Engineer: The target is a thioredoxin from Arcobacteraceae, and the binder is a 66-residue minibinder.

Target sequence: MQFKKITFLTILSIVLLTGCGDSKHKEEGKVKAEIKTQFQLNNIDGTTININKKDDKVIVDEFKNKVILLDFFATWCEPCQAEIPQLNNLQENYANNFKIISVAMPEKDGSLPTTDSLKEFKEKYNVSYPIVNGKEVSELSQSFGGIKTIPTIMVIDTKGNIKENYIGVVPEEMLEVDIKKALGK

Starting binder: QLVIPYQRQGERLYYAYQYLLNDDGDDSAEDRRLFRRLLRAKLDDNDEAFDRTFERLAERIERRQQ

Co-folded model of the target and the binder:
Amino acid sequence: MQFKKITFLTILSIVLLTGCGDSKHKEEGKVKAEIKTQFQLNNIDGTTININKKDDKVIVDEFKNKVILLDFFATWCEPCQAEIPQLNNLQENYANNFKIISVAMPEKDGSLPTTDSLKEFKEKYNVSYPIVNGKEVSELSQSFGGIKTIPTIMVIDTKGNIKENYIGVVPEEMLEVDIKKALGK
Amino acid sequence: QLVIPYQRQGERLYYAYQYLLNDDGDDSAEDRRLFRRLLRAKLDDNDEAFDRTFERLAERIERRQQ
Repeated sequence: MQFKKITFLTILSIVLLTGCGDSKHKEEGKVKAEIKTQFQLNNIDGTTININKKDDKVIVDEFKNKVILLDFFATWCEPCQAEIPQLNNLQENYANNFKIISVAMPEKDGSLPTTDSLKEFKEKYNVSYPIVNGKEVSELSQSFGGIKTIPTIMVIDTKGNIKENYIGVVPEEMLEVDIKKALGK
Repeated sequence: QLVIPYQRQGERLYYAYQYLLNDDGDDSAEDRRLFRRLLRAKLDDNDEAFDRTFERLAERIERRQQ
């Protein structure tokens, strides 16, 4: 007697874990709704920051027409901590036309930092610019090909063009040159 | 070493900066002056001055690591 009862357990397991049939679509390599272009991030102050990434352009809805510095960091990262005074100086000196947004990367074990831990970090290190978190941080990171090393800093001009992408700590003077060039000065 | 794949001026500046962080020799003041000259050349879009200055700084760094 050939009953497929073992198949029921396998099918049930597959349905619960993967969703039926979706794995077959990966074989065809079809480009479909997997191109994510909009990312909503949670500012730890309770507001949202919306990033649109399309055709290698990056626009932050809340700070249109500003030069943007995206800072990918983690609370446990000592080089990231050491960079904060320089970033504070740049934010103050260019406040009219420039905005820093720091994106909180996961902990080493892959867990998301809590809002409370980020508020404590912001206070302890006197961070003067927004810190954003949320579950869409990983998707934003993947849209840049995956942020593997922190700190990572991107300088984005007022038209959304990425002018520089630095992996690691750089001196304030280098960032200031990039900000000035992005501002047209 | 030339592992910087695109050799953008920002990448070359980052490379030079890493060596400056580890250099406390007698000539470190000249190397820092050359680094500031690189920054000025980038700001001014003077690629020829940037390339000449980077070659000079890279040669100095290489000689010190012999």

Where does the binder sit?

Analyst: On the target's C-terminal region: a strand from K163 to G168, a loop from V169 to P171, and a helix bearing E173, M174, V177, D178, K180 and K181. The binder meets it mainly with its first two helices. All the structures and outcomes we discuss are computed, and none comes from measurement.

Engineer: What happens with K42→R, in the binder's second helix?

Analyst: That replacement is predicted to be damaging. Like lysine, arginine forms salt bridges with the target's E164 and D178, lies against V177 and K181, and hydrogen-bonds to K181 through its backbone. Elsewhere, binder F35 loses touch with target M174. The local contacts are unchanged, so they don't explain the setback.

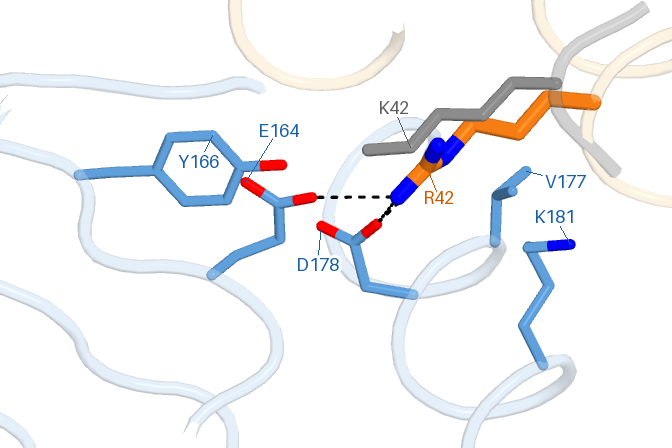
K42→R beside target E164, D178 and K181, with the old side chain gray, the new one orange and target residues blue. Each close-up shows one of several predicted models, with close polar atoms joined by dashes; the discussion ignores those that don't recur across predictions.

Engineer: And L43→W, one position along?

Analyst: It is predicted to be severely damaging. Leucine rests against the target's V177 and K180, whereas the tryptophan candidate has no reliable placement on the target. The large, rigid ring may be too much to fit beside that helix.

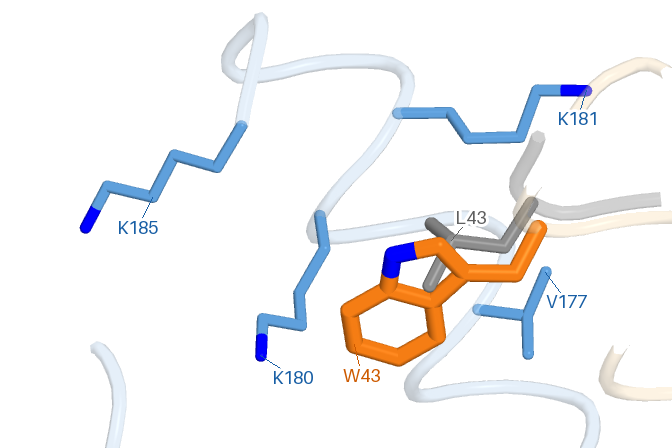
L43→W with target V177, K180 and K181.

Engineer: How does Y17→I fare in the first helix?

Analyst: The prediction is that it is damaging. Tyrosine covers target V170 and P171, but isoleucine reaches only P171. The binder shifts, gaining contacts with E173 and M174, while its L13 leaves M174 and its Y14 loses I167. A short, branched side chain probably covers this loop less well than a ring.

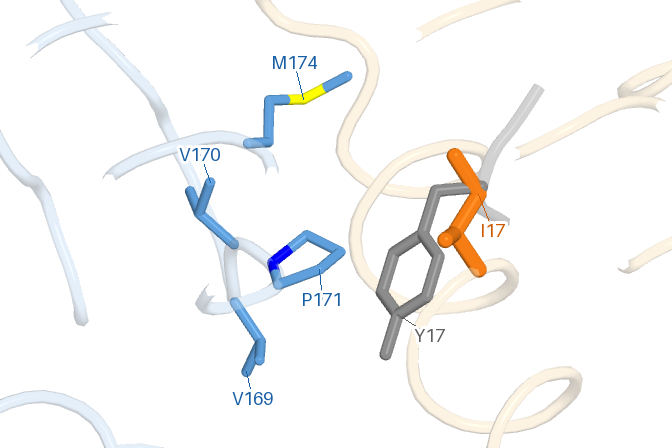
Y17→I at the target loop of V169, V170 and P171.

Engineer: What about Y14→N, in the same helix?

Analyst: This one is predicted to be advantageous, and it becomes the best design so far. Tyrosine hydrogen-bonds to the backbone of target I167 and leans on I167, G168 and V170. Asparagine also bonds to that backbone, but lies against Y166 instead. As the binder moves, its G10 gains a backbone hydrogen bond to target E164, although F35 loses M174. A small amide may let the helix settle more closely along the strand.

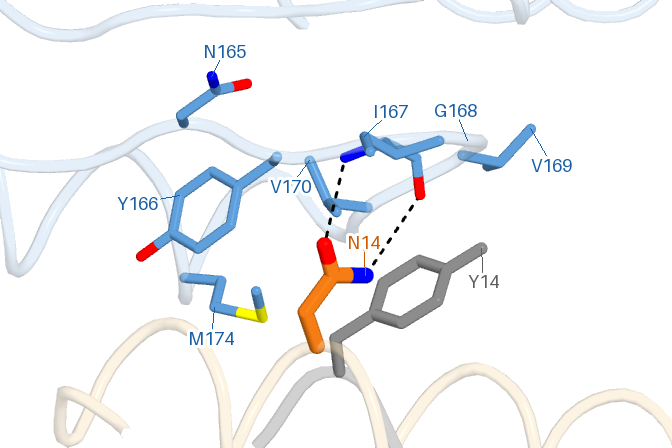
Y14→N with target Y166, I167, G168 and V170.

Engineer: With N14 in place, what does N22→G do?

Analyst: It is predicted to be damaging. Neither residue has a lasting contact with the target, yet the binder shifts and its Y17 loses target V169. Glycine tends to destabilize helices, so it may loosen the first one, which presents Y17.

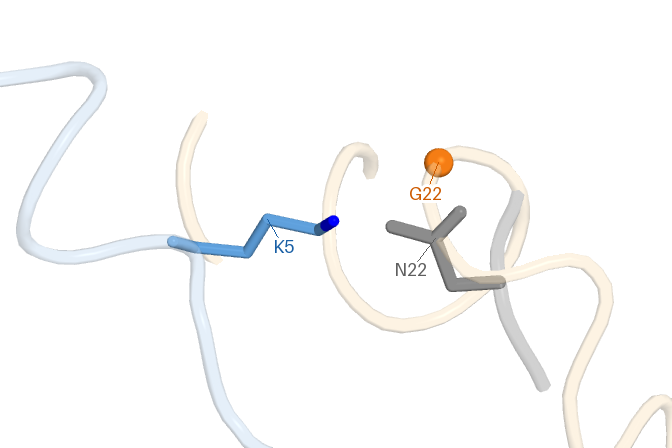
N22→G with target K5, the old binder overlaid on the new pose.

Engineer: And L39→A, in the second helix?

Analyst: The predicted effect is very damaging. Leucine sits against target E173 and M174, and with alanine no trustworthy binding arrangement emerges. A lone methyl group probably leaves a gap in the hydrophobic middle of the interface.

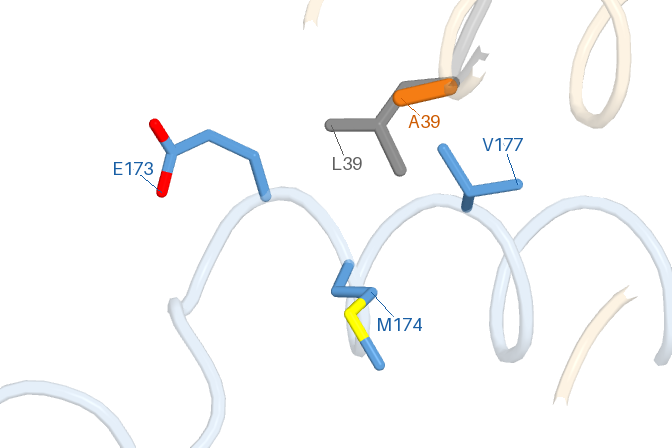
L39→A, overlaid on the earlier design's pose, with target E173, M174 and V177.

Engineer: How does the candidate N14→F + Q18→Y do?

Analyst: Together they are predicted to be highly damaging. Binder N14 and Q18, both in the first helix, hydrogen-bond to the target backbone at I167 and V169 respectively. F14 only touches V170, and Y18 finds no steady partner. The binder moves, its Y17 and F35 lose contacts on the target loop, and its K42 loses a hydrogen bond to Y166. Giving up both backbone bonds is a plausible cause, but the blame can't be divided between the replacements.

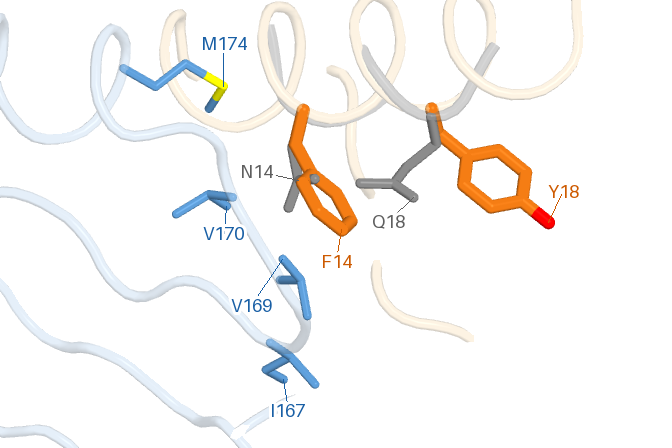
N14→F + Q18→Y with target I167, V169 and V170, the old binder overlaid on the new pose.

Engineer: What comes of L43→E?

Analyst: Glutamate is predicted to be advantageous, so it joins N14 in the best design so far. It keeps leucine's contact with target V177 and turns simple packing against K180 into a salt bridge. The pose changes, costing binder G10 its hydrogen bond and K42 its packing on V177 and K181. A flexible acid seems to suit this lysine-rich edge better than leucine or bulky tryptophan.

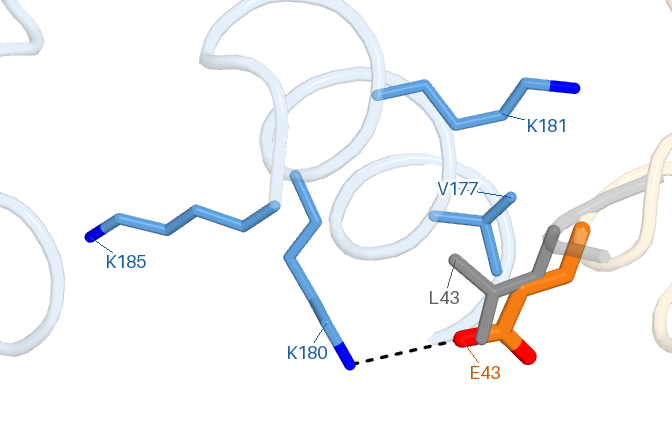
L43→E with target V177, K180 and K181.

Engineer: From there, what about Y17→F?

Analyst: That is predicted to be damaging. Both rings lie on target V169, V170 and P171, but the binder shifts, breaking its R8 salt bridge to E164 and its F35 contact with P171. Only a hydroxyl is removed, and the contacts don't show why it matters.

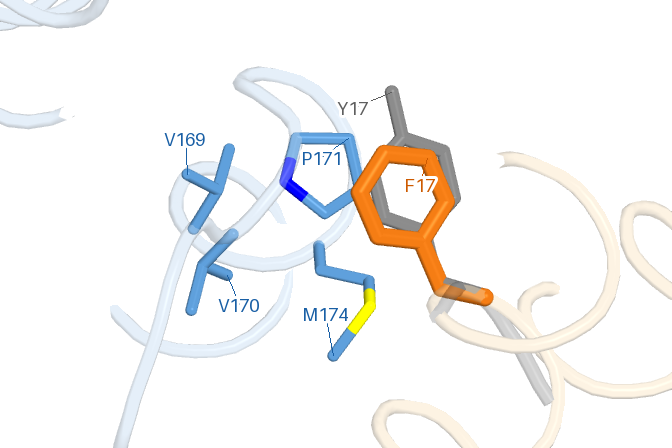
Y17→F with target V169, V170 and P171, the old binder overlaid on the new pose.

Engineer: And G10→I, early in the first helix?

Analyst: It comes out as strongly damaging in the prediction. Glycine only grazes target E164 and Y166, and with isoleucine the binder cannot be placed with confidence. The helix probably passes too close to the strand here to admit a branched side chain.

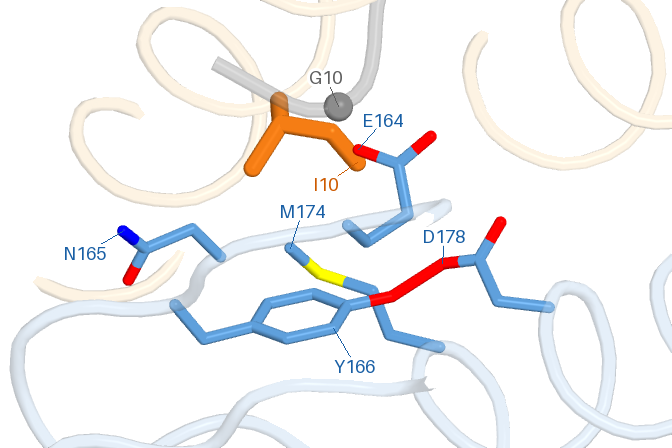
G10→I with target E164, N165 and Y166.

Engineer: What is the outcome for Y17→W + D23→L?

Analyst: The pair is predicted to be advantageous, and both are carried into the best design so far. Tryptophan keeps the contact with target P171 and trades packing on V169 and V170 for a hydrogen bond to the V169 backbone. Binder position 23, in a loop, has no regular target contact before or after. A ring that also bonds to the backbone could explain the gain, but neither replacement appears alone, so the credit stays with the pair.

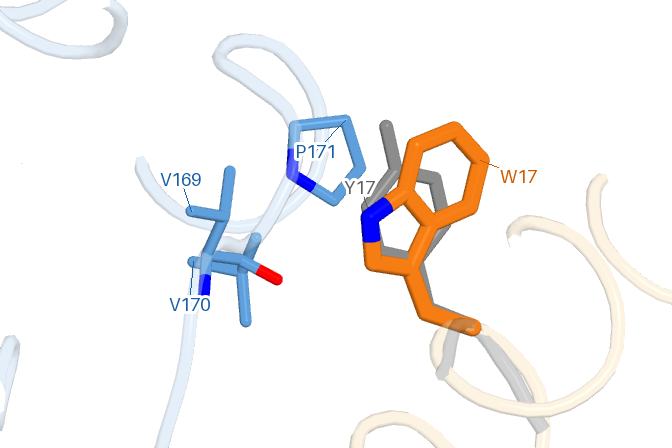
Y17→W with target V169, V170 and P171, the old binder overlaid on the new pose.

Engineer: How about V3→E + K42→R?

Analyst: This candidate is predicted to be damaging. Binder position 3, in a loop, stays clear of the target either way. Arginine keeps the salt bridges to target E164 and D178 and adds packing on V177 and K181, but lacks lysine's hydrogen bond to Y166. Binder L39 also loses V177.

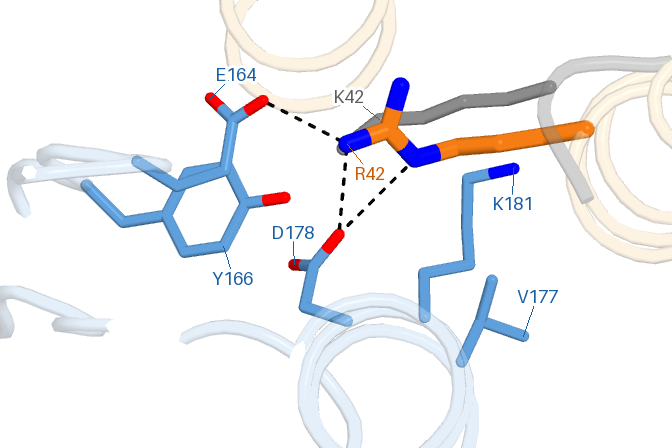
K42→R with target E164, Y166, V177 and D178.

Engineer: And K42→R by itself, on the best design so far?

Analyst: Alone it is also predicted to be damaging, with the same contact changes, so V3→E isn't needed for a loss. Arginine falls short in the starting design too, where there is no Y166 bond to lose. I infer that lysine's smaller tip fits better between the target's two acids.

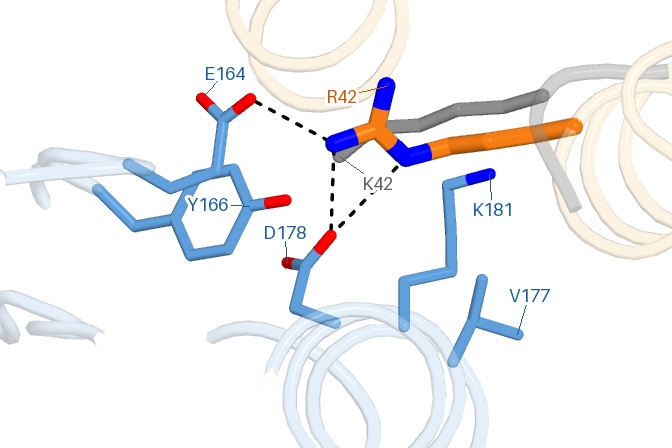
K42→R with target E164, Y166, D178 and K181.

Engineer: What about Q18→N + K42→R?

Analyst: The combination is predicted to be severely damaging. Arginine again keeps the salt bridges without the bond to target Y166. Asparagine, one carbon shorter than glutamine, loses the hydrogen bond to the V169 backbone and merely brushes I167, and the binder shifts. The drop exceeds that of K42→R alone, suggesting that glutamine's reach matters.

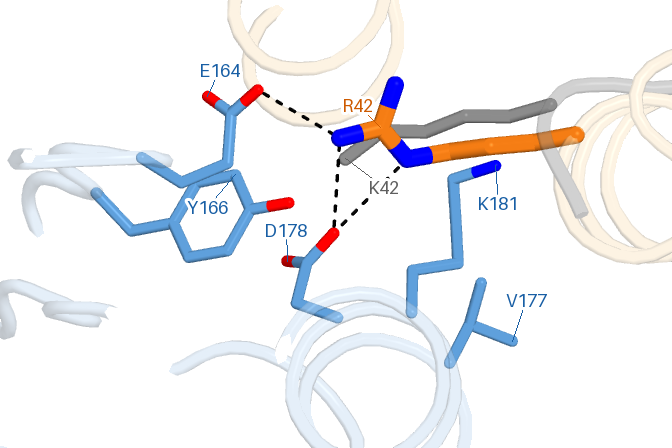
K42→R with target E164, Y166, V177 and D178.

Engineer: And K42→E + E62→K?

Analyst: They are predicted to be very damaging, leaving no dependable pose. Binder E62, in the third helix, has no steady target contact to lose, whereas K42 bridges target E164 and D178. An acid between those two would probably be repelled, though the replacements aren't separated.

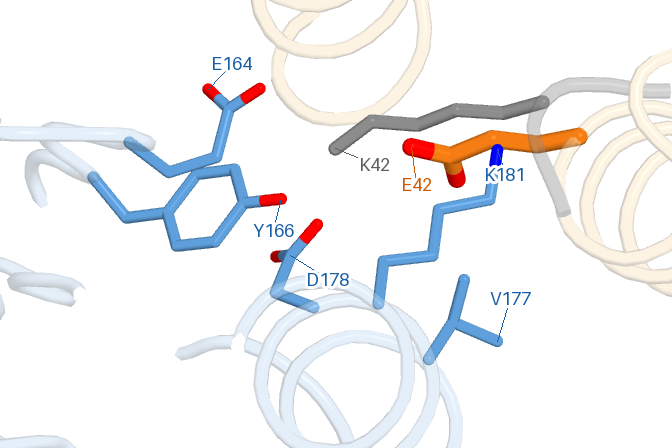
K42→E with target E164, Y166 and D178.

Engineer: Which design is best overall?

Analyst: The one carrying Y14→N + Y17→W + D23→L + L43→E. It is predicted to bind far better than the start, and its interface is modelled with confidence.

Final binder: QLVIPYQRQGERLNYAWQYLLNLDGDDSAEDRRLFRRLLRAKEDDNDEAFDRTFERLAERIERRQQ

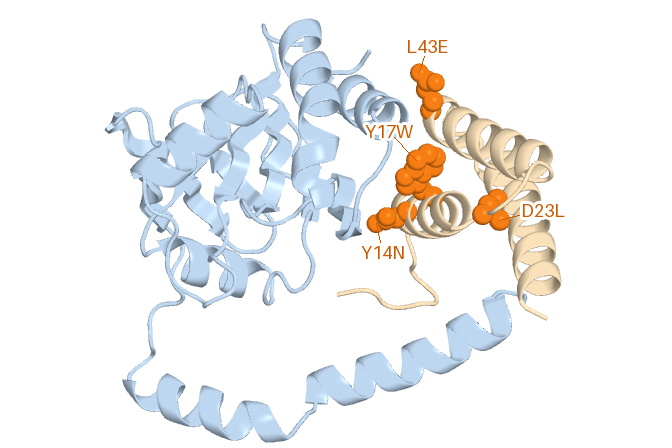
The whole final complex, with the target pale blue, the binder pale orange and side chains that differ from the start as orange spheres.

Engineer: So what does this target want from a binder?

Analyst: Along the target's strand and loop, the predictions favor hydrogen bonds to the backbone: binder N14 to I167, and W17 and Q18 to V169, with glycine leaving room at position 10. In the middle, they favor hydrophobic cover, with binder L13 and L39 on M174, and W17 and F35 on P171. Around that, they favor matched charges: binder K42 between E164 and D178, R8 at E164, E43 at K180 and D45 at K181.

They disfavor bulk at binder position 10, tryptophan at 43, isoleucine or phenylalanine at 17, alanine at 39, glycine at 22 and even the conservative arginine at 42. On the evidence of paired replacements, they also disfavor an acid at 42 and giving up the backbone bonds at 14 and 18.